Mutational analysis of a minibinder against bacterial arsenate reductase

The binder covers a strongly basic surface of bacterial arsenate reductase, where a loop runs into the start of a helix and nearby segments add further arginines and lysines. It is a 75-residue minibinder that meets this surface with two helices. All structures and outcomes described here are computed predictions, and none has been tested by experiment.

Target sequence: MILLHNPRCSKSRQALAILEERGCDFQTRLYLEEPLSKSELQEILGFLSMEPSELVRKGEQAYKDGNLKSSTEEEILDAMLIEPKLIERPILVVSGKAVVGRPPENVLELIS

Starting binder sequence: DIEYLIRIVERLLDVLDRIVDRLEKRIYRNTPDPEERQIEENRVEDIDERIAVILYRLLRRLRREERRERERRQQ

This is the structural model for those sequences.
Amino acid sequence: MILLHNPRCSKSRQALAILEERGCDFQTRLYLEEPLSKSELQEILGFLSMEPSELVRKGEQAYKDGNLKSSTEEEILDAMLIEPKLIERPILVVSGKAVVGRPPENVLELIS
Amino acid sequence: DIEYLIRIVERLLDVLDRIVDRLEKRIYRNTPDPEERQIEENRVEDIDERIAVILYRLLRRLRREERRERERRQQ
């Protein structure tokens, strides 16, 4: 059980708190400090059943600067690998399944 | 007391979470257009990040100083 965590994000902090309150045994991946590999991100997208365009944060300056609105899914994937702030967070990964914690309570779907 | 200051900063993060939640609820209540909601949500997330960066930098420094104090007391 791994939480992809950004401590600068309220939703990510709240998802962490839910896991702690439930007494879950989990690891935290600070993906802005220890970036995801391409294979890791592709695997997570597969677990989420999402295309890169469905996981990318459209409010980020890097999204605008990279003109990602007009980009292919592969180009958006590559952009997320270069600039991890583009990746929506938090994400809980458990045994071949994943969920975006927005709202944070969505993490309960994988620990119930 | 460094341990006390660490606890204060941790509580400030909890307060930030509550403020963010309240602001988001206000957005959904007062902003029916989805595009305008997204703009307002981006502003709230920017505020959250700006404050959290400051608090986490401070927290990191305090935890480092706490470790140094423990090492001095063990001598």

On helix 1 of the starting binder, L13 rests against target R13 and V20 against target S10. Binder D17 hydrogen-bonds to target S10, pairs with R13 and touches Q14. Binder D21 hydrogen-bonds to target Q14, and E24 forms a salt bridge with target K11.

On helix 2, E45 pairs with target R57, R89 and R102. Binder D48 lies against target C9 and S10, hydrogen-bonds to the S10 backbone and pairs with R13. Binder E49 pairs with target K85 and, like A52 and V53, touches target R8, while Y56 meets target P7. Each variant is made from, and compared with, the best design so far, called the template.

(1) Predicted binding by the V53A variant surpasses that of the template. This helix 2 position contacts target R8 as either valine or alanine, so the contacts alone do not explain the gain. The smaller side chain may leave the arginine more room, and alanine also favors a helix more than valine does. V53A is carried forward.

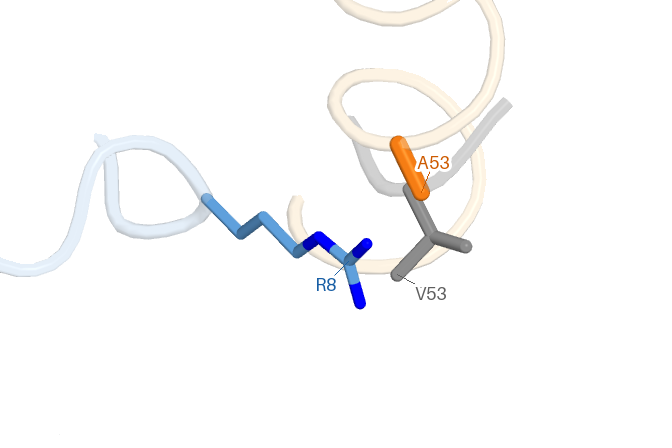
V53A beside target R8, with the old side chain in gray, the new one in orange and the target in blue. These views use one predicted model apiece and draw its polar contacts as dashes; the text follows the consensus of the predictions, so the two can differ.

(2) With L16F, the binder is predicted to hold the target far less firmly. L16, on helix 1, only grazes target R13, and the variant cannot be placed reliably on the target. The bulky ring may disturb the packing of the binder's helices, though this is conjecture. Leucine is retained.

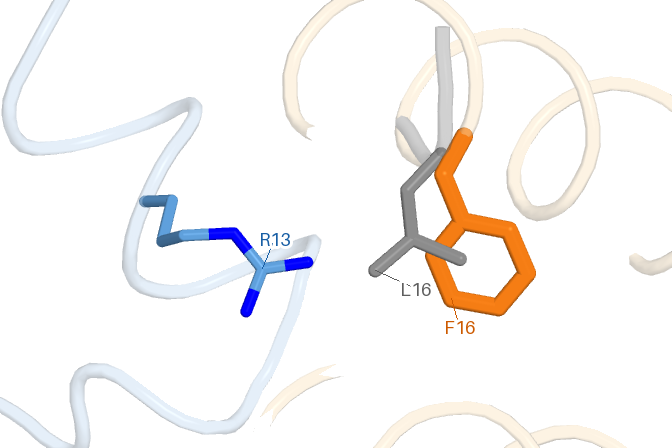
L16F shown with target R13.

(3) Predicted affinity is compromised for V20I/A53R. On helix 1, isoleucine keeps the contact that valine makes with target S10. On helix 2, R53 still touches target R8 but brings a like charge close to it. Repulsion is a plausible cause, although the effects of the two mutations cannot be separated. Neither is kept.

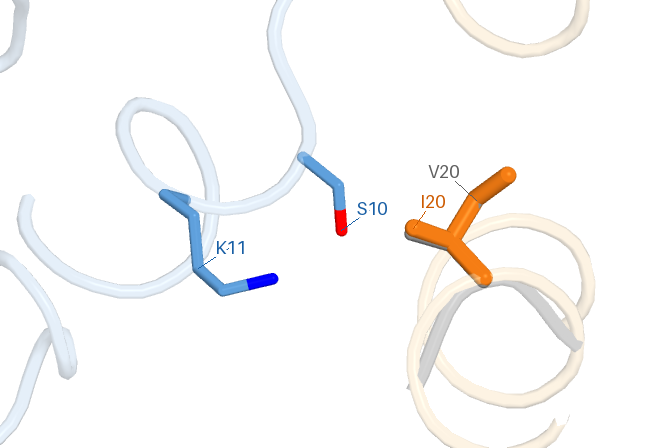
V20I shown with target S10 and K11.

(4) The E24N mutation hurts modelled binding. The helix 1 glutamate forms a salt bridge with target K11, whereas the shorter, neutral asparagine scarcely reaches the lysine. Loss of the charge pair probably accounts for the decline, and the template is unchanged.

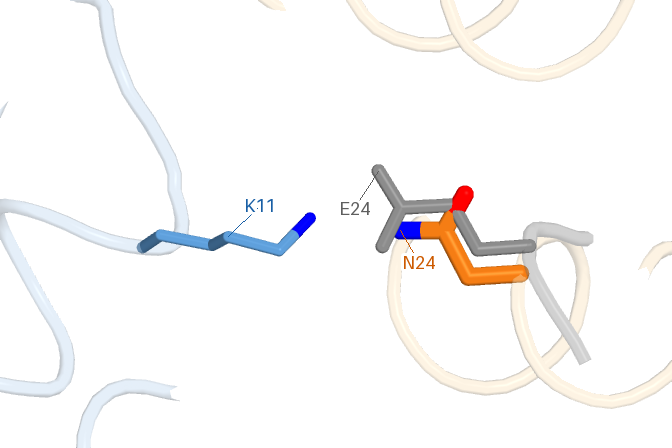
E24N beside target K11.

(5) Predicted binding by the V20H variant trails far behind that of the template. Valine sits against target S10, but the histidine variant yields no dependable arrangement of the complex. A larger, polar ring may fit poorly where helix 1 passes the serine. V20 stays.

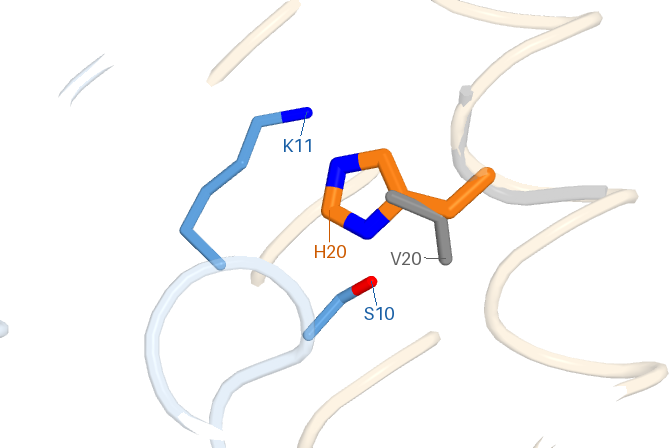
V20H near target S10 and K11.

(6) With D21M, the binder is expected to hold the target less firmly. Methionine lies against target Q14 but gives up the hydrogen bond that the helix 1 aspartate makes to it. Nonpolar contact appears to be a poor exchange for an acidic, hydrogen-bonding group beside this basic surface. The mutation is dropped.

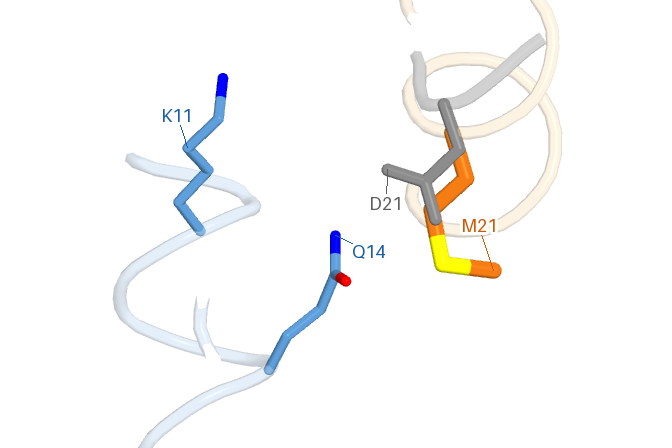
D21M shown with target K11 and Q14.

(7) Computed affinity is essentially unaltered for E24D. Aspartate preserves the salt bridge with target K11 despite being one methylene shorter, which suggests that charge matters more here than exact reach. The hydrogen bond from binder D21 to target Q14 disappears without an evident net cost. The template keeps E24.

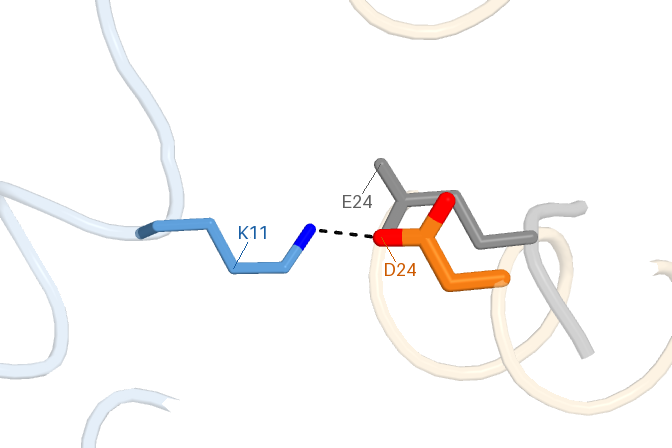
E24D beside target K11.

(8) The E24W mutation greatly hurts predicted binding. Tryptophan leans on target K11 in place of the salt bridge, and binder D21 again loses its hydrogen bond to target Q14. Because E24D tolerates that second loss, the missing charge and the bulk of the indole are the likelier causes. The variant is set aside.

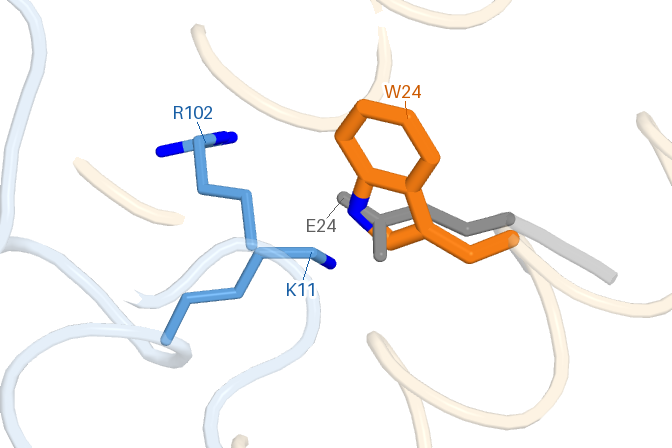
E24W near target K11 and R102.

(9) Modelled binding by the N42Q/R43Q variant exceeds that of the template. On helix 2, N42 only brushes target G59, while the longer glutamine settles against this loop residue. Position 43 makes no lasting target contact in either form, although removing its positive charge could ease the approach to a basic surface. Neither mutation can be credited alone, and both join V53A in the template.

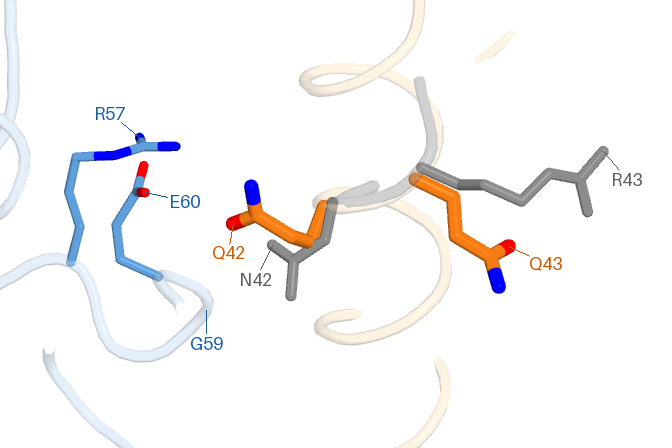
N42Q/R43Q shown with target R57, G59 and E60.

(10) With E24R, the binder is predicted to grip the target much less firmly. The acidic partner of target K11 becomes a positive side chain, and the variant has no trustworthy placement from which to read contacts. Repulsion from the lysine is a reasonable inference. E24 is retained.

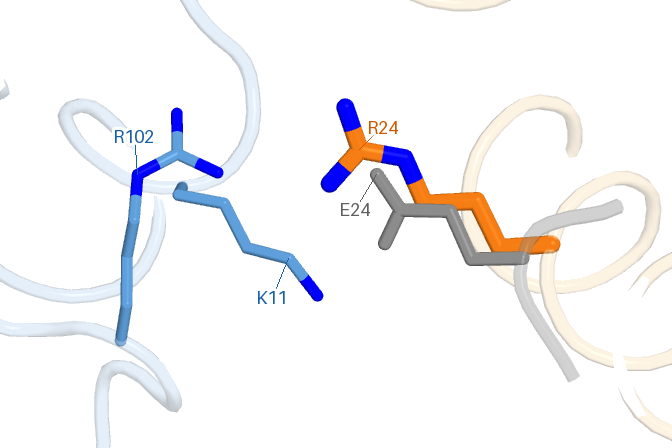
E24R near target K11 and R102.

(11) Expected affinity is reduced for E24G. Glycine has no side chain to pair with target K11 and makes no stable target contact; it may also loosen helix 1. The template stands, and among the replacements at this position only the acidic one maintains predicted binding.

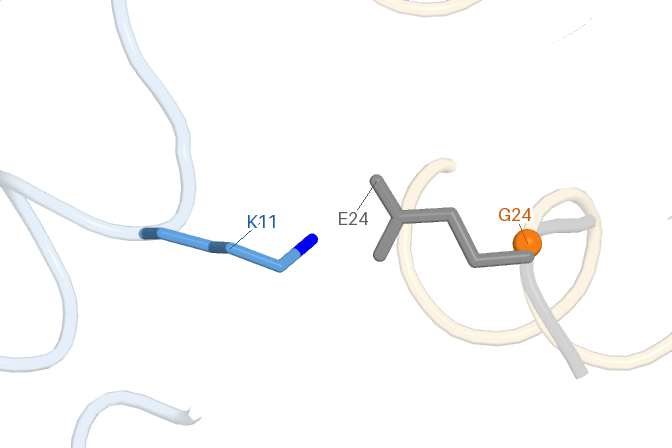
E24G beside target K11.

(12) The L13Y mutation weakens computed binding. Tyrosine, like leucine, rests against target R13 from helix 1, so the contacts offer no clear explanation. The larger, more rigid ring may fit along the arginine less well than an aliphatic side chain. Leucine stays.

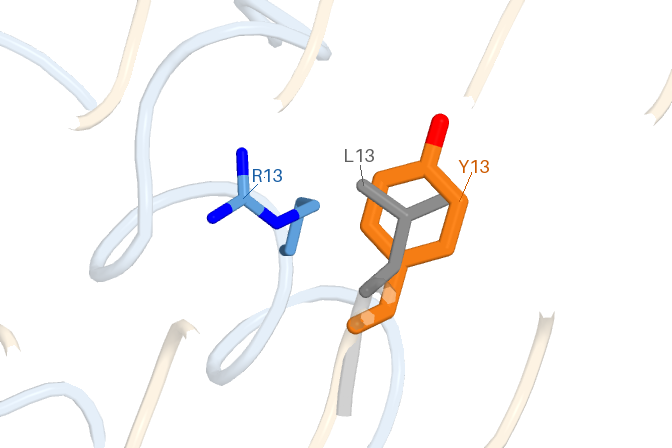
Binder mutation L13Y beside target R13.

(13) Predicted binding by the Y56I variant surpasses that of the template. Tyrosine at this helix 2 position contacts target P7, whereas isoleucine contacts both P7 and R8. One turn along, binder R60 gains a salt bridge with target E33. The compact, branched side chain may let this end of the helix sit more snugly against the target loop. Y56I enters the template.

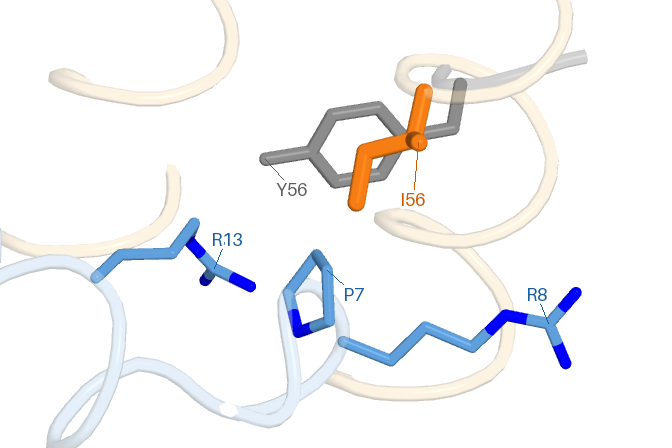
Y56I shown with target P7, R8 and R13.

(14) With E3D/D48Q, the modelled binder holds the target far less firmly. Position 3, on helix 1, has no persistent target contact before or after. On helix 2, Q48 still touches target S10, but its backbone hydrogen bond moves from S10 to target R8, and a hydrogen bond replaces the salt bridge with target R13. Binder D17 gains packing against target S10, and E49 a salt bridge with target R89. The lost charge at position 48 is the suspected cause, though this pair does not isolate it. Both mutations are dropped.

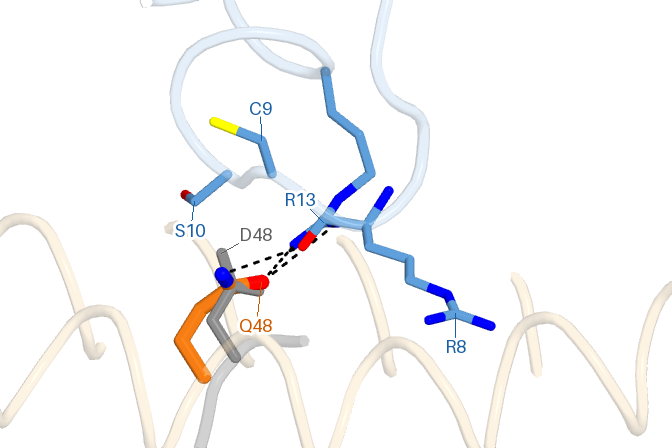
D48Q shown with target R8, C9, S10 and R13.

(15) Predicted affinity is about the same for L13I. Isoleucine maintains the contact that leucine makes with target R13. Taken with L13Y, this suggests that the position suits a medium-sized aliphatic side chain and is fairly indifferent to its branching. The template keeps L13.

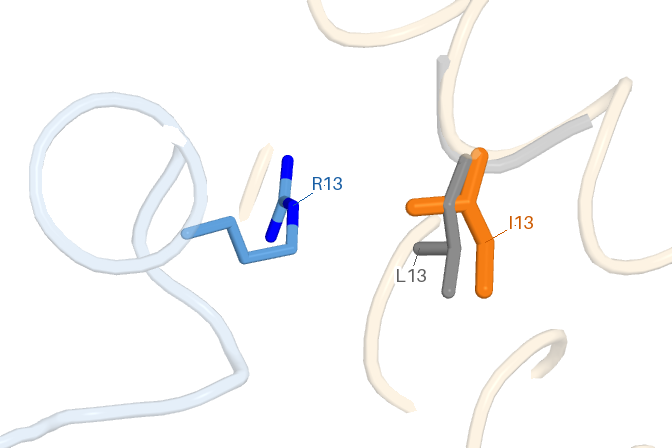
Binder mutation L13I beside target R13.

(16) The D48Q/E49D combination hurts predicted binding. Q48 hydrogen-bonds to target S10 but lacks the salt bridge with R13. Like the glutamate it replaces, D49 touches target R8 and pairs with K85, and it adds a salt bridge to R8, packing against K85 and a hydrogen bond to target N6. The binder shifts, bringing its I39 against target K58 and Q42 against target R57. Binder V20 leaves target S10, while D17 leaves target Q14 and trades its S10 hydrogen bond for simple contact. The new interactions apparently fail to repay these losses, and the template is unchanged.

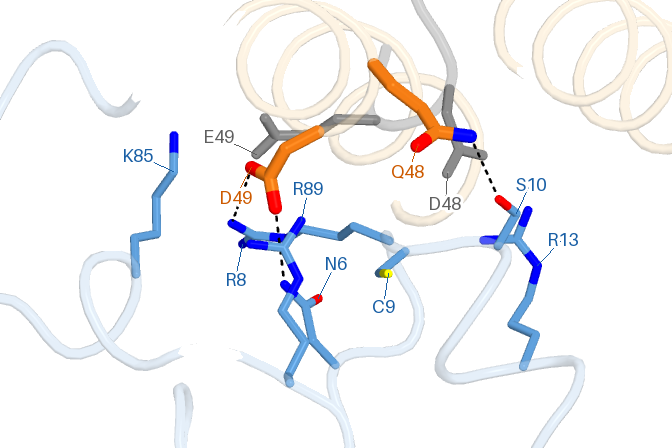
D48Q/E49D shown with target N6, R8, S10, R13 and K85 among the surrounding residues.

(17) Computed binding by the D48Q/A52L variant falls far short of that of the template. Q48 loses the aspartate's bonds and only skims target R8 and R13, while L52, also on helix 2, touches R8 as alanine does. The binder shifts so that its E35 and I39 meet target K58, and Q42 makes a backbone hydrogen bond with target R57. Binder L13 leaves target R13, and D17 loses its hydrogen bond to target S10 and its contact with Q14. The bulk of leucine may contribute, but it is not tested alone. Neither mutation is kept.

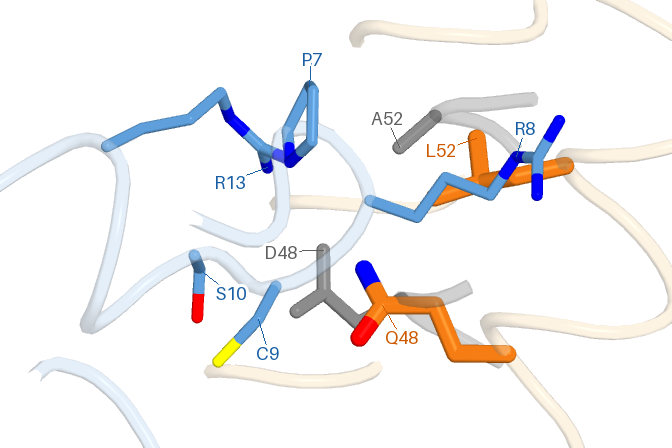
D48Q/A52L shown with target P7, R8, C9, S10 and R13.

(18) With D48Q alone, the binder is predicted to hold the target far less firmly. The contacts rearrange as in variant 14, and binder V20 also leaves target S10. This mutation thus suffices for a large loss, and the milder decline of variant 16 suggests that E49D partly compensates for it. A short, charged aspartate seems well suited to engaging both target R13 and the S10 backbone at the start of the target helix. D48 is retained.

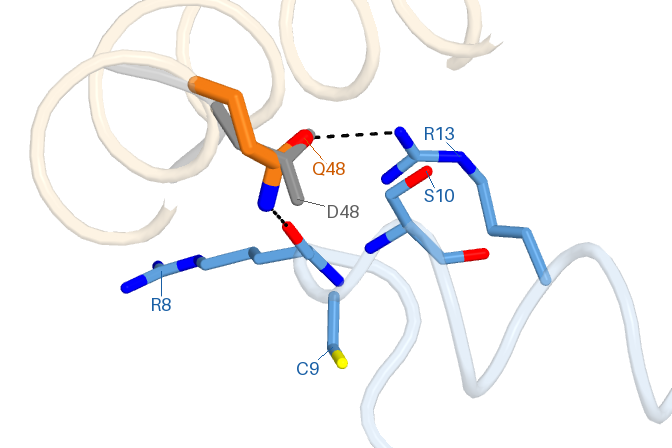
D48Q near target R8, C9, S10 and R13.

(19) Modelled affinity is little altered for R60M. Methionine removes the salt bridge from helix 2 to target E33 and forms no sustained contact of its own. That pair may contribute little, as is common for solvent-exposed salt bridges, so it is unlikely to be the main source of the gain from Y56I. The template keeps R60.

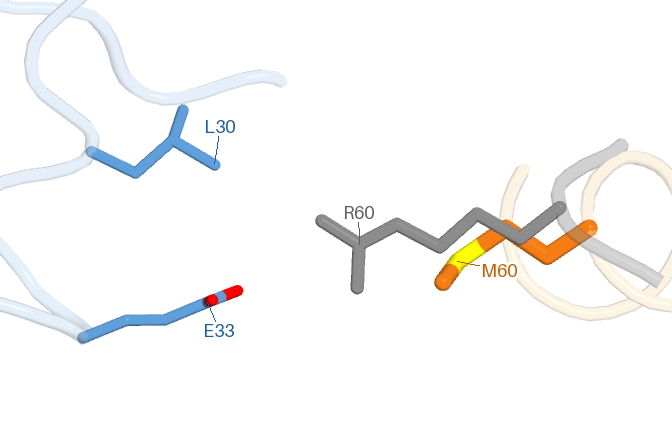
R60M shown with target L30 and E33.

The best design overall is variant 13, which carries N42Q/R43Q/V53A/Y56I. Its predicted binding is far better than that of the starting design, and its interface is modelled with confidence.

Final binder sequence: DIEYLIRIVERLLDVLDRIVDRLEKRIYRNTPDPEERQIEEQQVEDIDERIAAILIRLLRRLRREERRERERRQQ

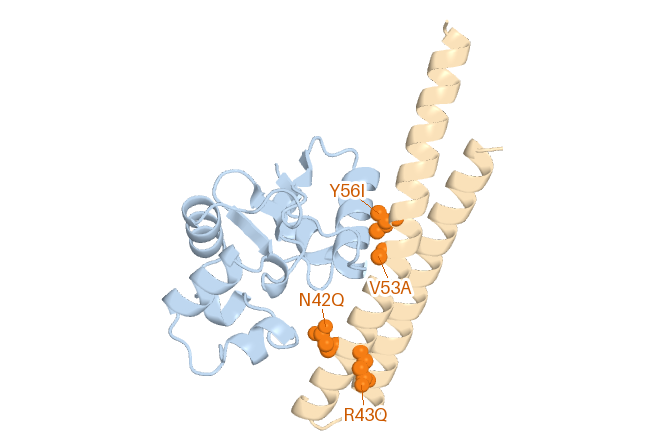
The whole final complex, with the target in pale blue, the binder in pale orange and the side chains of N42Q/R43Q/V53A/Y56I as orange spheres.

Against this target, the predictions favor acidic side chains placed opposite the basic residues. The clearest preferences are for aspartate at binder position 48, engaging target S10 and R13, and for either acid at position 24, facing target K11. Aspartate is also preferred to methionine at position 21, beside target Q14. Binder D17, E45 and E49 complete the charged network, although none is varied alone.

Around these charges, the predictions favor compact nonpolar residues: leucine or isoleucine at position 13 against target R13, valine at 20 against target S10, alanine at 53 against target R8, and isoleucine at 56 against target P7 and R8. Glutamines at 42 and 43 are favored as a pair, while the salt bridge from position 60 appears dispensable. The changes to avoid are neutralizing position 24 or 48, reversing the charge at 24, and introducing aromatic rings at 13, 16, 20 or 24. A positive charge at position 53, beside target R8, is also suspect, though it is tested only alongside another mutation.